Q: What is the target, and where does the binder sit?

A: It is a DUF6894 domain-containing protein from Bosea sp. Leaf344, possibly just one domain of it. The binder, a nanobody, covers a helix and the neighboring strands and loops, where alanines and larger hydrophobic residues lie among acidic ones. Every structure here is modelled, and every verdict on binding is a prediction drawn from that modelled interface, not a measurement.

Q: The target sequence is: MTRYYFDTGDQAAAPDEDGLDLEDSEAALRAALAALPDMLRDRDVASVREELAITVRDEAGPLFLTTVKLLARDR

The starting nanobody is: QVQLVESGGGLVQPGGSLRLSCAASGFTFNSYFVNWYRQVPGQGLEWVTSISSGGSTLYADSVKGRFTVSRDNPKSTVSLQMNSLKPEDTGVYYCMALYFSSPRERHWGQGTQVTVSS

In silico complex, binder last:
């Protein structure tokens, strides 16, 4: 098991200090991908255009950046 | 009062089954990423499975095909069906609810003992 940290970069005041112990980096990536839709569902319409991101790190540093961004046509 | 309570542990023979439950009170459980961990004797916590708010599941390789995690958001519960139990599944099973958004929150239960022995 390795500890992975899931930092939200959109507005979090502090990085993830606790992390999750997961089997490997694929499990960590899948956890981030599973969490993003849940976090998006919790947003109100006014903030939905802001980029929502999770940076996955281990003790050696960042591994993945996962993001969701709504791009709307101006016209 | 915020609480997570695990139940359903016990003594079972190898090849047997148990169903664990994790029940929440005092917070909105349906927005939480829920995790099962086990404390194996002589080792640290071992990740077992996770389930997202939307029902996406992840499993450790050692439990794939034997364990099934599910959730009932209206009842604020998560269940872990454990089939084909082995002696190496012995441990204290903890659920942990994680709110990924800001502010980040996590709540741990107190654990339930699972013993697989002949």
């Amino acid at each position: 098991m390795t500890r992975y940290y899931f930092d939200t970069g959109d507005q979090a005041a502090a990085p993830d200090e606790d992390g999750l112990d997961l089997e490997d980096s694929e499990a960590a990536l899948r956890a981030a991908l599973a969490a993003l839709p849940d976090m998006l569902r919790d947003r109100d319409v006014a903030s939905v255009r802001e980029e929502l991101a999770i940076t996955v790190r281990d003790e050696a540093g960042p591994l993945f950046l996962t993001t969701v961004k709504l791009l709307a046509r101006d016209r | 009062q915020v609480q997570l309570v695990e139940s359903g542990g016990g003594l079972v023979q190898p090849g047997g089954s148990l169903r664990l439950s994790c029940a929440a009170s005092g917070f909105t459980f349906n927005s939480y990423f829920v995790n099962w961990y086990r404390q194996v004797p002589g080792q640290g916590l071992e990740w077992v499975t996770s389930i997202s708010s939307g029902g996406s599941t992840l499993y450790a390789d050692s439990v794939k095909g034997r364990f099934t995690v599910s959730r009932d958001n209206p009842k604020s519960t998560v269940s872990l069906q454990m089939n084909s139990l082995k002696p190496e599944d012995t441990g204290v099973y903890y659920c942990m609810a994680l709110y990924f958004s800001s502010p980040r929150e996590r709540h741990w239960g107190q654990g339930t003992q699972v013993t697989v022995s002949s």

With residues numbered sequentially along each chain, how do the two meet?

A: The nanobody's F33 and L58 lie on the target helix around A31, and its F100 rests against target F6, A35 and M39. Its framework residues Y37, W47 and D61 meet target D21 to E23, while its CDR3 arginines reach target D16 to G19. Each mutant is compared with the template, meaning the best design so far, and all changes are in the nanobody.

Q: What does S31T/N35M/S102Y/R106K do to the starting design?

A: It is computed to be favorable and becomes the template. In CDR1, M35 settles against target L20, which asparagine only grazed, while T31 loses a faint contact with target D42. In CDR3, Y102 brushes target A14, and K106 keeps arginine's hydrogen bond to the target G19 backbone but leaves target D18. Elsewhere, CDR2 loses backbone hydrogen bonds to target D38, while F33 and F100 gain hydrophobic contacts. Better nonpolar packing may explain the gain, but no single change can be credited.

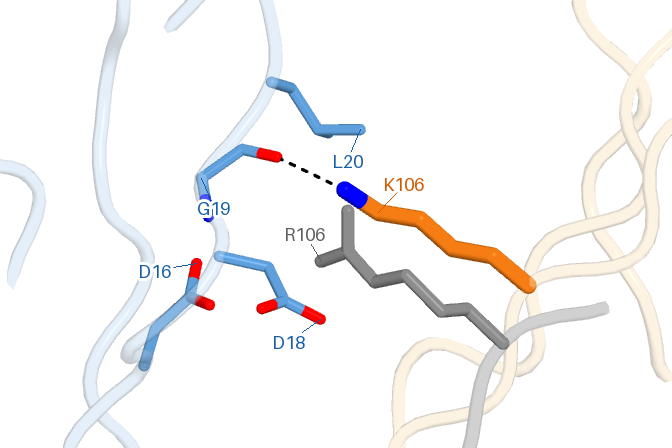
R106K is shown near target D16, D18, G19 and L20, with the old side chain gray, the new one orange and target residues blue. Here and below, any dashes link polar atoms that lie close in one sampled model; the description keeps to bonds found in a majority of the models.

Q: How does S53N/Y99A/S101V fare?

A: This mutant is computed to be strongly unfavorable. In CDR2, S53 hydrogen-bonds to target D38 and R41, whereas asparagine merely rests against D38. In CDR3, A99 loses tyrosine's hydrogen bond to target D42, and F100 leaves target I54. V101 gains contact with target M39, apparently too little to compensate.

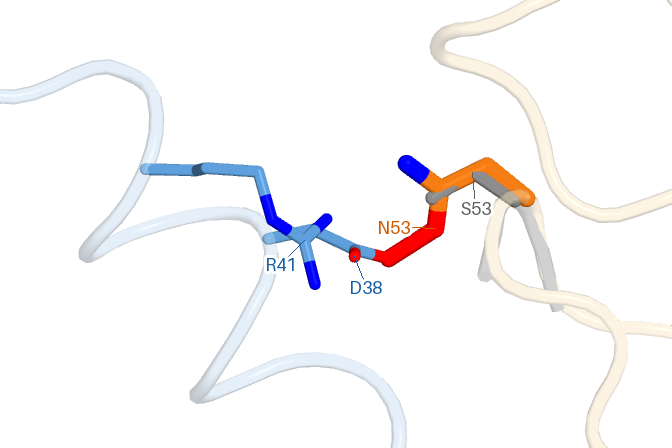
S53N is shown beside target D38 and R41.

Q: And M35I/G54A/F100G/R104I?

A: It is computed to be very unfavorable, with no reliable binding arrangement. Glycine removes the F100 ring from target F6, A35 and I54. Isoleucine cannot reproduce R104's salt bridge to target D16 or its hydrogen bond to the target F6 backbone. The changes near target L20 and D38, at 35 and 54, may also matter, though the missing ring is a plausible cause.

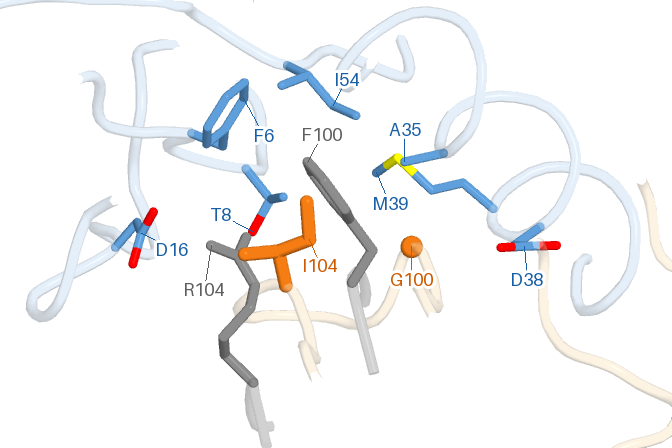
F100G and R104I are shown with target F6, D16, A35 and I54.

Q: What about F33T/M35N/R104L?

A: The combination is computed to be highly unfavorable, and the model cannot place it with confidence. Threonine offers target A34 and A35 much less surface than F33, asparagine replaces the methionine against target L20, and leucine cannot form R104's polar bonds. Their separate costs are unknown.

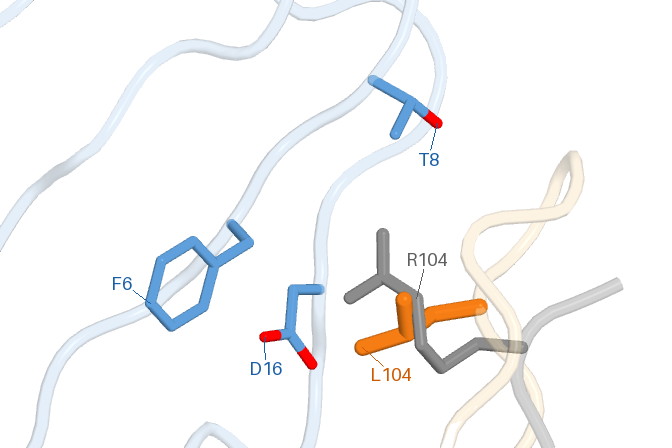
R104L appears near target F6, T8 and D16.

Q: What happens with S53D alone?

A: By itself it is computed to be strongly unfavorable. The serine's hydrogen bonds to target D38 and R41 vanish, and the new carboxylate sits against that of D38. Like charges probably repel here, where a small neutral hydroxyl can partner either an acid or a base.

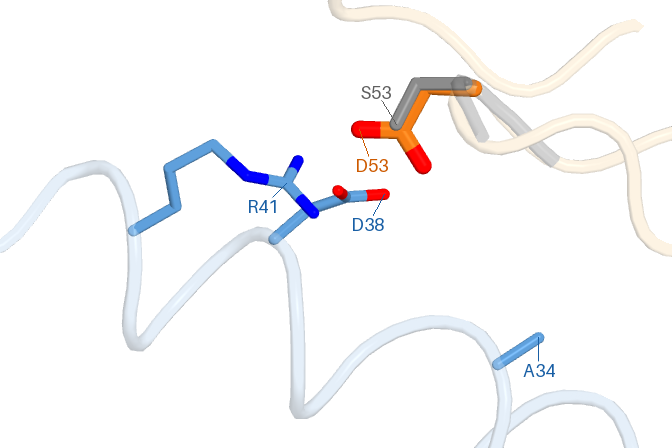
S53D is shown among target A34, D38 and R41.

Q: And Y99N?

A: That change is computed to be unfavorable. Tyrosine hydrogen-bonds to target D42, while asparagine, though polar, makes no lasting contact and is probably too short. The neighboring F100 also loses target I54, so the effect may spread along CDR3.

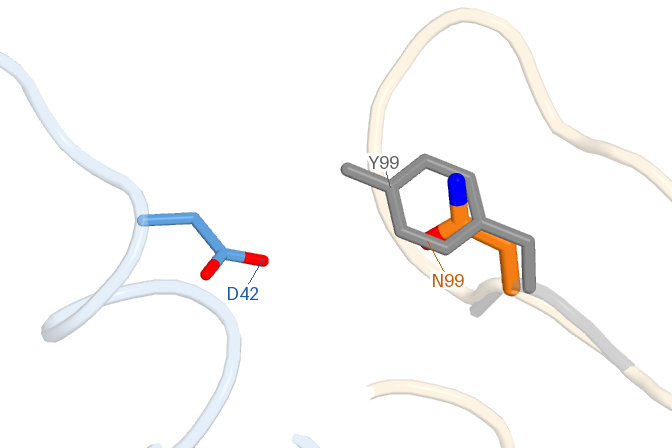
Y99N is shown with target D42.

Q: What does S101T do?

A: It is computed to be favorable and is carried into the template. Serine only skims target M39 and D42, whereas threonine sits against target D38 and M39, and F100 gains target A31. Adding a methyl group while keeping the hydroxyl seems to fit this CDR3 position more snugly to the helix.

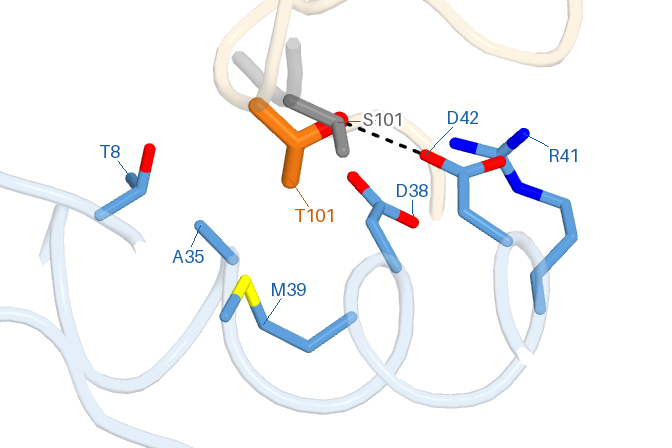
S101T is shown near target D38, M39 and D42.

Q: How about S53P/L58E/T101R/Y102R?

A: Together these are computed to be very unfavorable, leaving no dependable model of the complex. Proline removes the hydroxyl bonded to target D38, and glutamate puts charge where L58 lies on target A27, R30 and A31. Long, charged arginines replace the residues against target M39 and A14. Any of these could contribute.

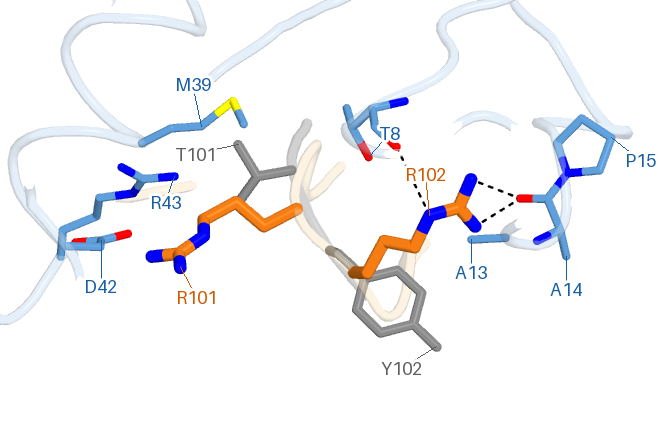
T101R and Y102R are shown around target T8, A14, M39 and D42.

Q: What is the result of F29H/F33L/R104V?

A: The mutant is computed to be favorable and takes over as the template. H29 lightly touches target D42, where phenylalanine made no contact. L33 keeps target A31 but gives up A34 and A35. V104 rests against target D16 without arginine's salt bridge or backbone bond, so those are dispensable in this combination.

The surroundings shift too. T31 now lies against target D38 and hydrogen-bonds to target D42, while Y99 loses its bond to D42 and M35 moves from target L20 to L22. In this template, T101's backbone bonds to target T8, Y102 spreads over target T8, G9, A14 and M39, and K106 forms a salt bridge with target D16. The benefit may come from this overall reseating.

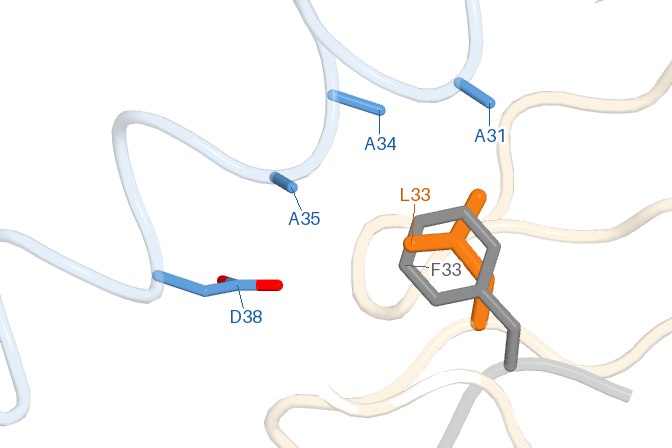
F33L is shown beside target A31, A34 and A35.

Q: What follows from L33H/M35K/S53Y/Y102K?

A: This set is computed to be strongly unfavorable, and no trustworthy placement emerges. Polar or charged groups replace the nonpolar surfaces that meet target A31, L22 and M39, and a bulky ring replaces the small serine at target D38. Both polarity and crowding are plausible problems.

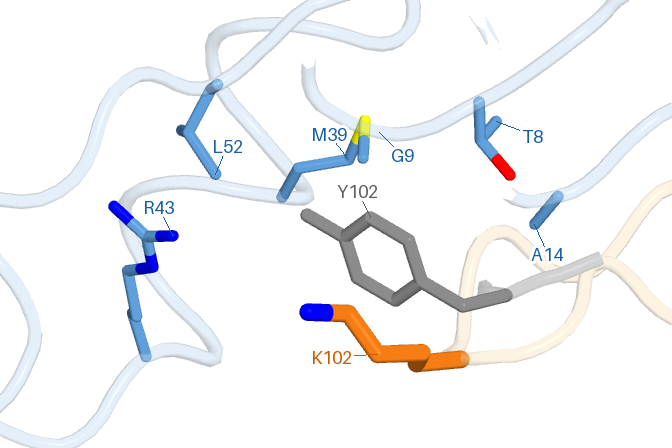
Y102K, with the mutant laid onto the template's pose, is shown near target T8, G9, A14 and M39.

Q: And L98D on its own?

A: It is computed to be highly unfavorable, enough that the complex can no longer be modelled with confidence. L98 in CDR3 lies against target L20. Aspartate removes that hydrophobic contact and would probably bury a charge without a partner.

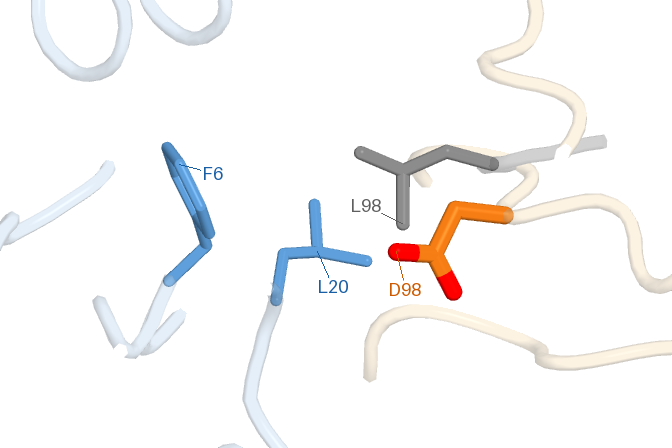
L98D is shown with target F6 and L20.

Q: How does L33F/Y59N/L98V/Y102V compare?

A: It is computed to be unfavorable. F33 regains target A34 and A35, V98 still meets target L20, and N59 grazes target E23 as tyrosine did. V102 keeps target T8 and G9 but misses A14 and M39, while V104 shifts from target D16 to F6 and T8. Losing the broad tyrosine ring may outweigh the added helix contact.

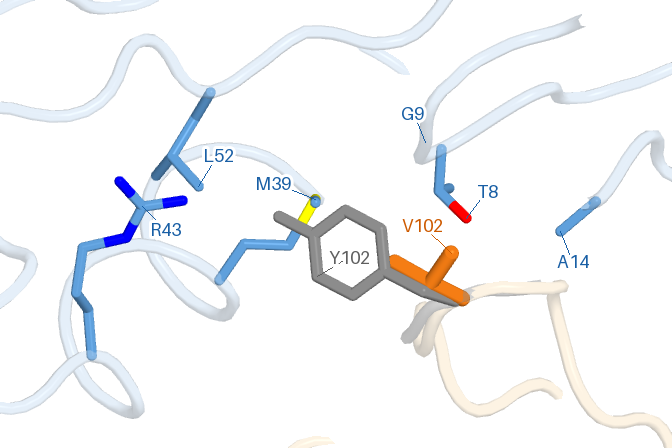
Y102V is shown among target T8, G9, A14 and M39.

Q: What about H29R/F100Y/V104E/K106T?

A: These changes are computed to be very unfavorable, with no credible pose. Y100 brings a hydroxyl to the hydrophobic patch of target F6, A35, M39 and I54. E104 puts an acid by target D16 just as T106 removes the salt bridge to it. Either could hurt, and the role of R29, near target D42, is unclear.

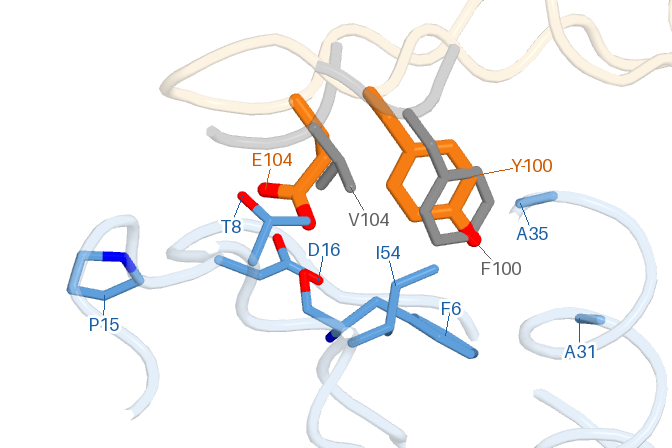
F100Y and V104E are shown with target F6, D16, A35 and I54.

Q: And M96Y/Y102T/V104D/K106T?

A: This mutant too is computed to be strongly unfavorable, and its placement is uncertain. It likewise adds an acid near target D16 and removes the lysine, which suggests repulsion. However, it also shrinks Y102 and puts a ring where M96 meets target L20, so charge may be only part of the cause.

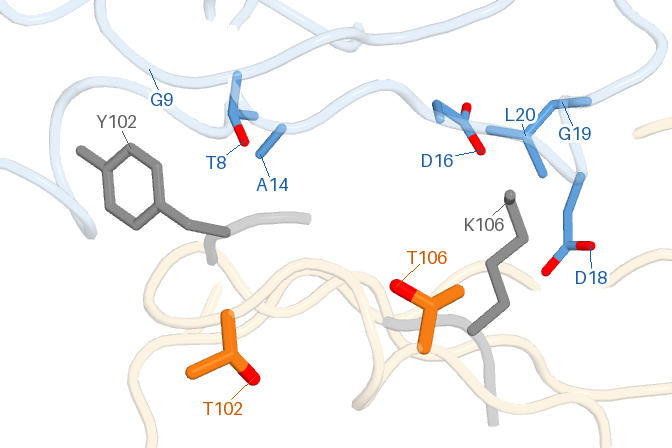
Y102T and K106T are shown near target T8, A14, D16 and L20.

Q: What does T31N/L33I/P103E/K106R do?

A: It is computed to be unfavorable by a wide margin, despite new contacts. N31 adds a hydrogen bond to target R41, I33 reaches target A34 and A35, and R106 keeps the salt bridge while bonding to the target G19 backbone. But E103 only brushes target T8 and A14, where proline sat against A14, and T101 and Y102 lose their hold around target T8 and G9. Proline's rigid ring may keep that part of CDR3 in shape.

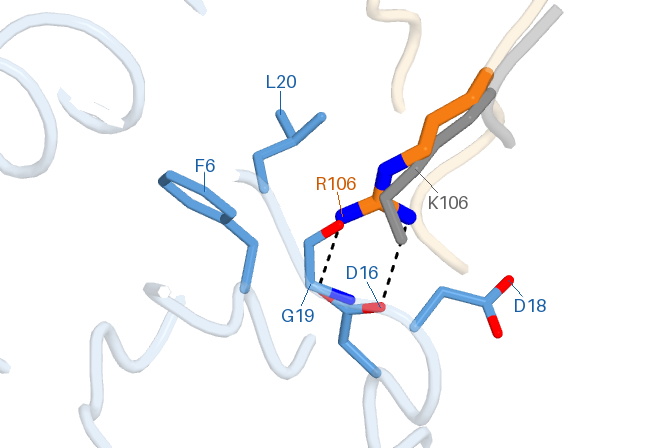
K106R is shown with target D16, G19 and L20.

Q: How about T31S/S53G/P103G/K106R?

A: The outcome is computed to be very unfavorable. S31 trades a hydrogen bond to target D42 for one to R41, G53 loses the bond to target D38, and R106 again adds one to target G19. G103's backbone bonds to target T8, but T101 loses its own bond there and Y102 leaves target T8 and G9. That fits a shaping role for proline, though neither mutant isolates it.

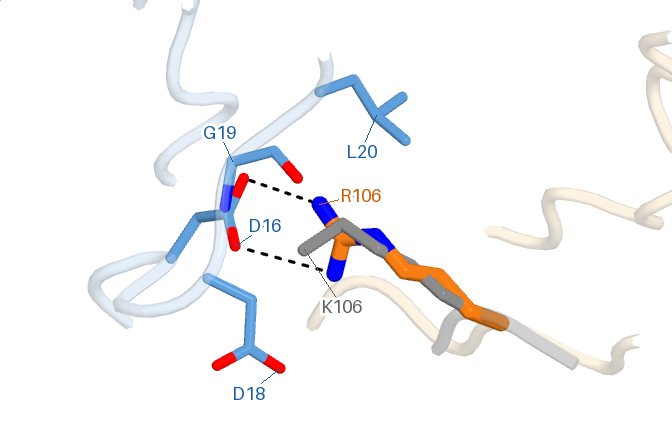
K106R appears beside target D16, D18, G19 and L20.

Q: What happens with L58K?

A: This single change is computed to be unfavorable. Lysine keeps leucine's contacts with target A27 and R30 and reaches target E26, but forms no salt bridge. Positive charge near R30 may be the cost, though the contacts alone do not settle it.

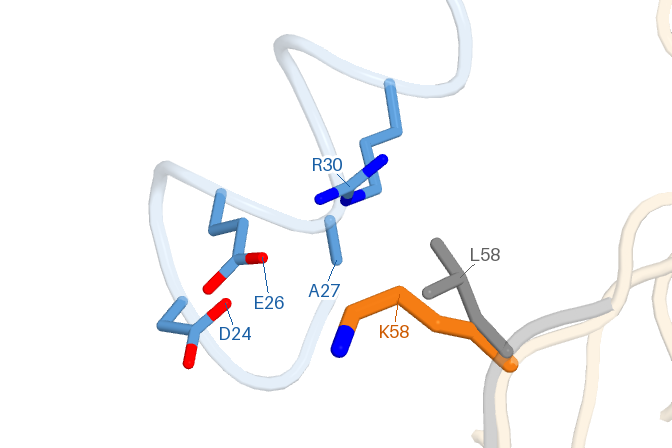
L58K is shown near target E26, A27 and R30.

Q: And H29K/S53N/L98Q?

A: The trio is computed to be highly unfavorable. K29 stays as marginal to target D42 as histidine. N53 bonds to target D38 through its backbone, in place of serine's side-chain bond. Q98 only skims target F6, D16 and L20, and Y102 loses target M39. The looser contact with L20 suggests that even an uncharged polar group suits position 98 poorly.

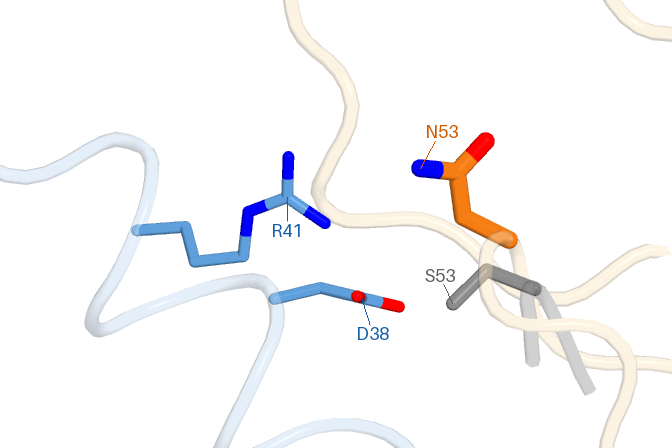
S53N is shown next to target D38 and R41.

Q: What about L33T/T101G/V104L/K106R?

A: It is computed to be unfavorable. T33 loses target A31, L104 only grazes target F6, T8 and D16, and Y102 leaves target A14. G101 retains the backbone bond to target T8, and R106 keeps the salt bridge and adds a bond to target G19. Thinner packing seems to outweigh that addition.

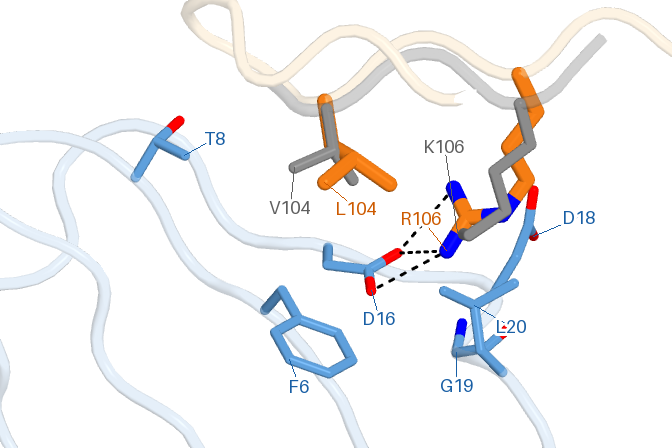
K106R and V104L are shown with target F6, T8, D16, G19 and L20.

Q: Which design comes out best overall?

A: It is the template carrying F29H/S31T/F33L/N35M/S101T/S102Y/R104V/R106K. Its binding is computed to be far more favorable than the start's, and its interface is modelled with confidence.

Its sequence is: QVQLVESGGGLVQPGGSLRLSCAASGFTHNTYLVMWYRQVPGQGLEWVTSISSGGSTLYADSVKGRFTVSRDNPKSTVSLQMNSLKPEDTGVYYCMALYFTYPVEKHWGQGTQVTVSS

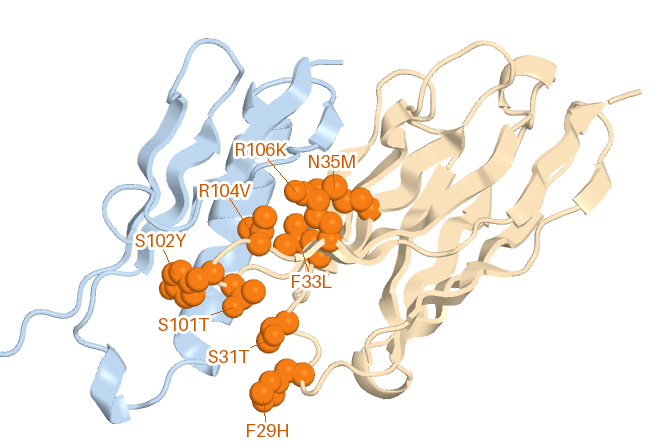
The whole final complex is shown with the target pale blue, the nanobody pale orange and side chains that differ from the start as orange spheres.

Q: So what does this target want from a binder?

A: The predictions favor a hydrophobic center, with the nanobody's L98 and M96 on target L20, M35 on target L22, L33 on target A31, and F100 against target F6, A35, M39 and I54. Framework Y37 and W47 stay against target D21 to E23 and are never varied. Along the helix, the predictions favor small hydroxyl side chains, S53 for target D38 and T31 for target D42, with uncharged L58 by target R30. In CDR3 they favor T101 and the broad Y102 at target T8, followed by P103, compact V104 and a positive residue at 106 facing target D16.

Single changes give the firmest guidance: threonine over serine at 101, no acid at 53 or 98, no lysine at 58, and tyrosine over asparagine at 99, at least while it reaches target D42. Combined changes also argue against shrinking 100 or 102, replacing P103, or putting an acid at 104. Extra hydrogen bonds do not by themselves improve predicted binding when the packing around them loosens.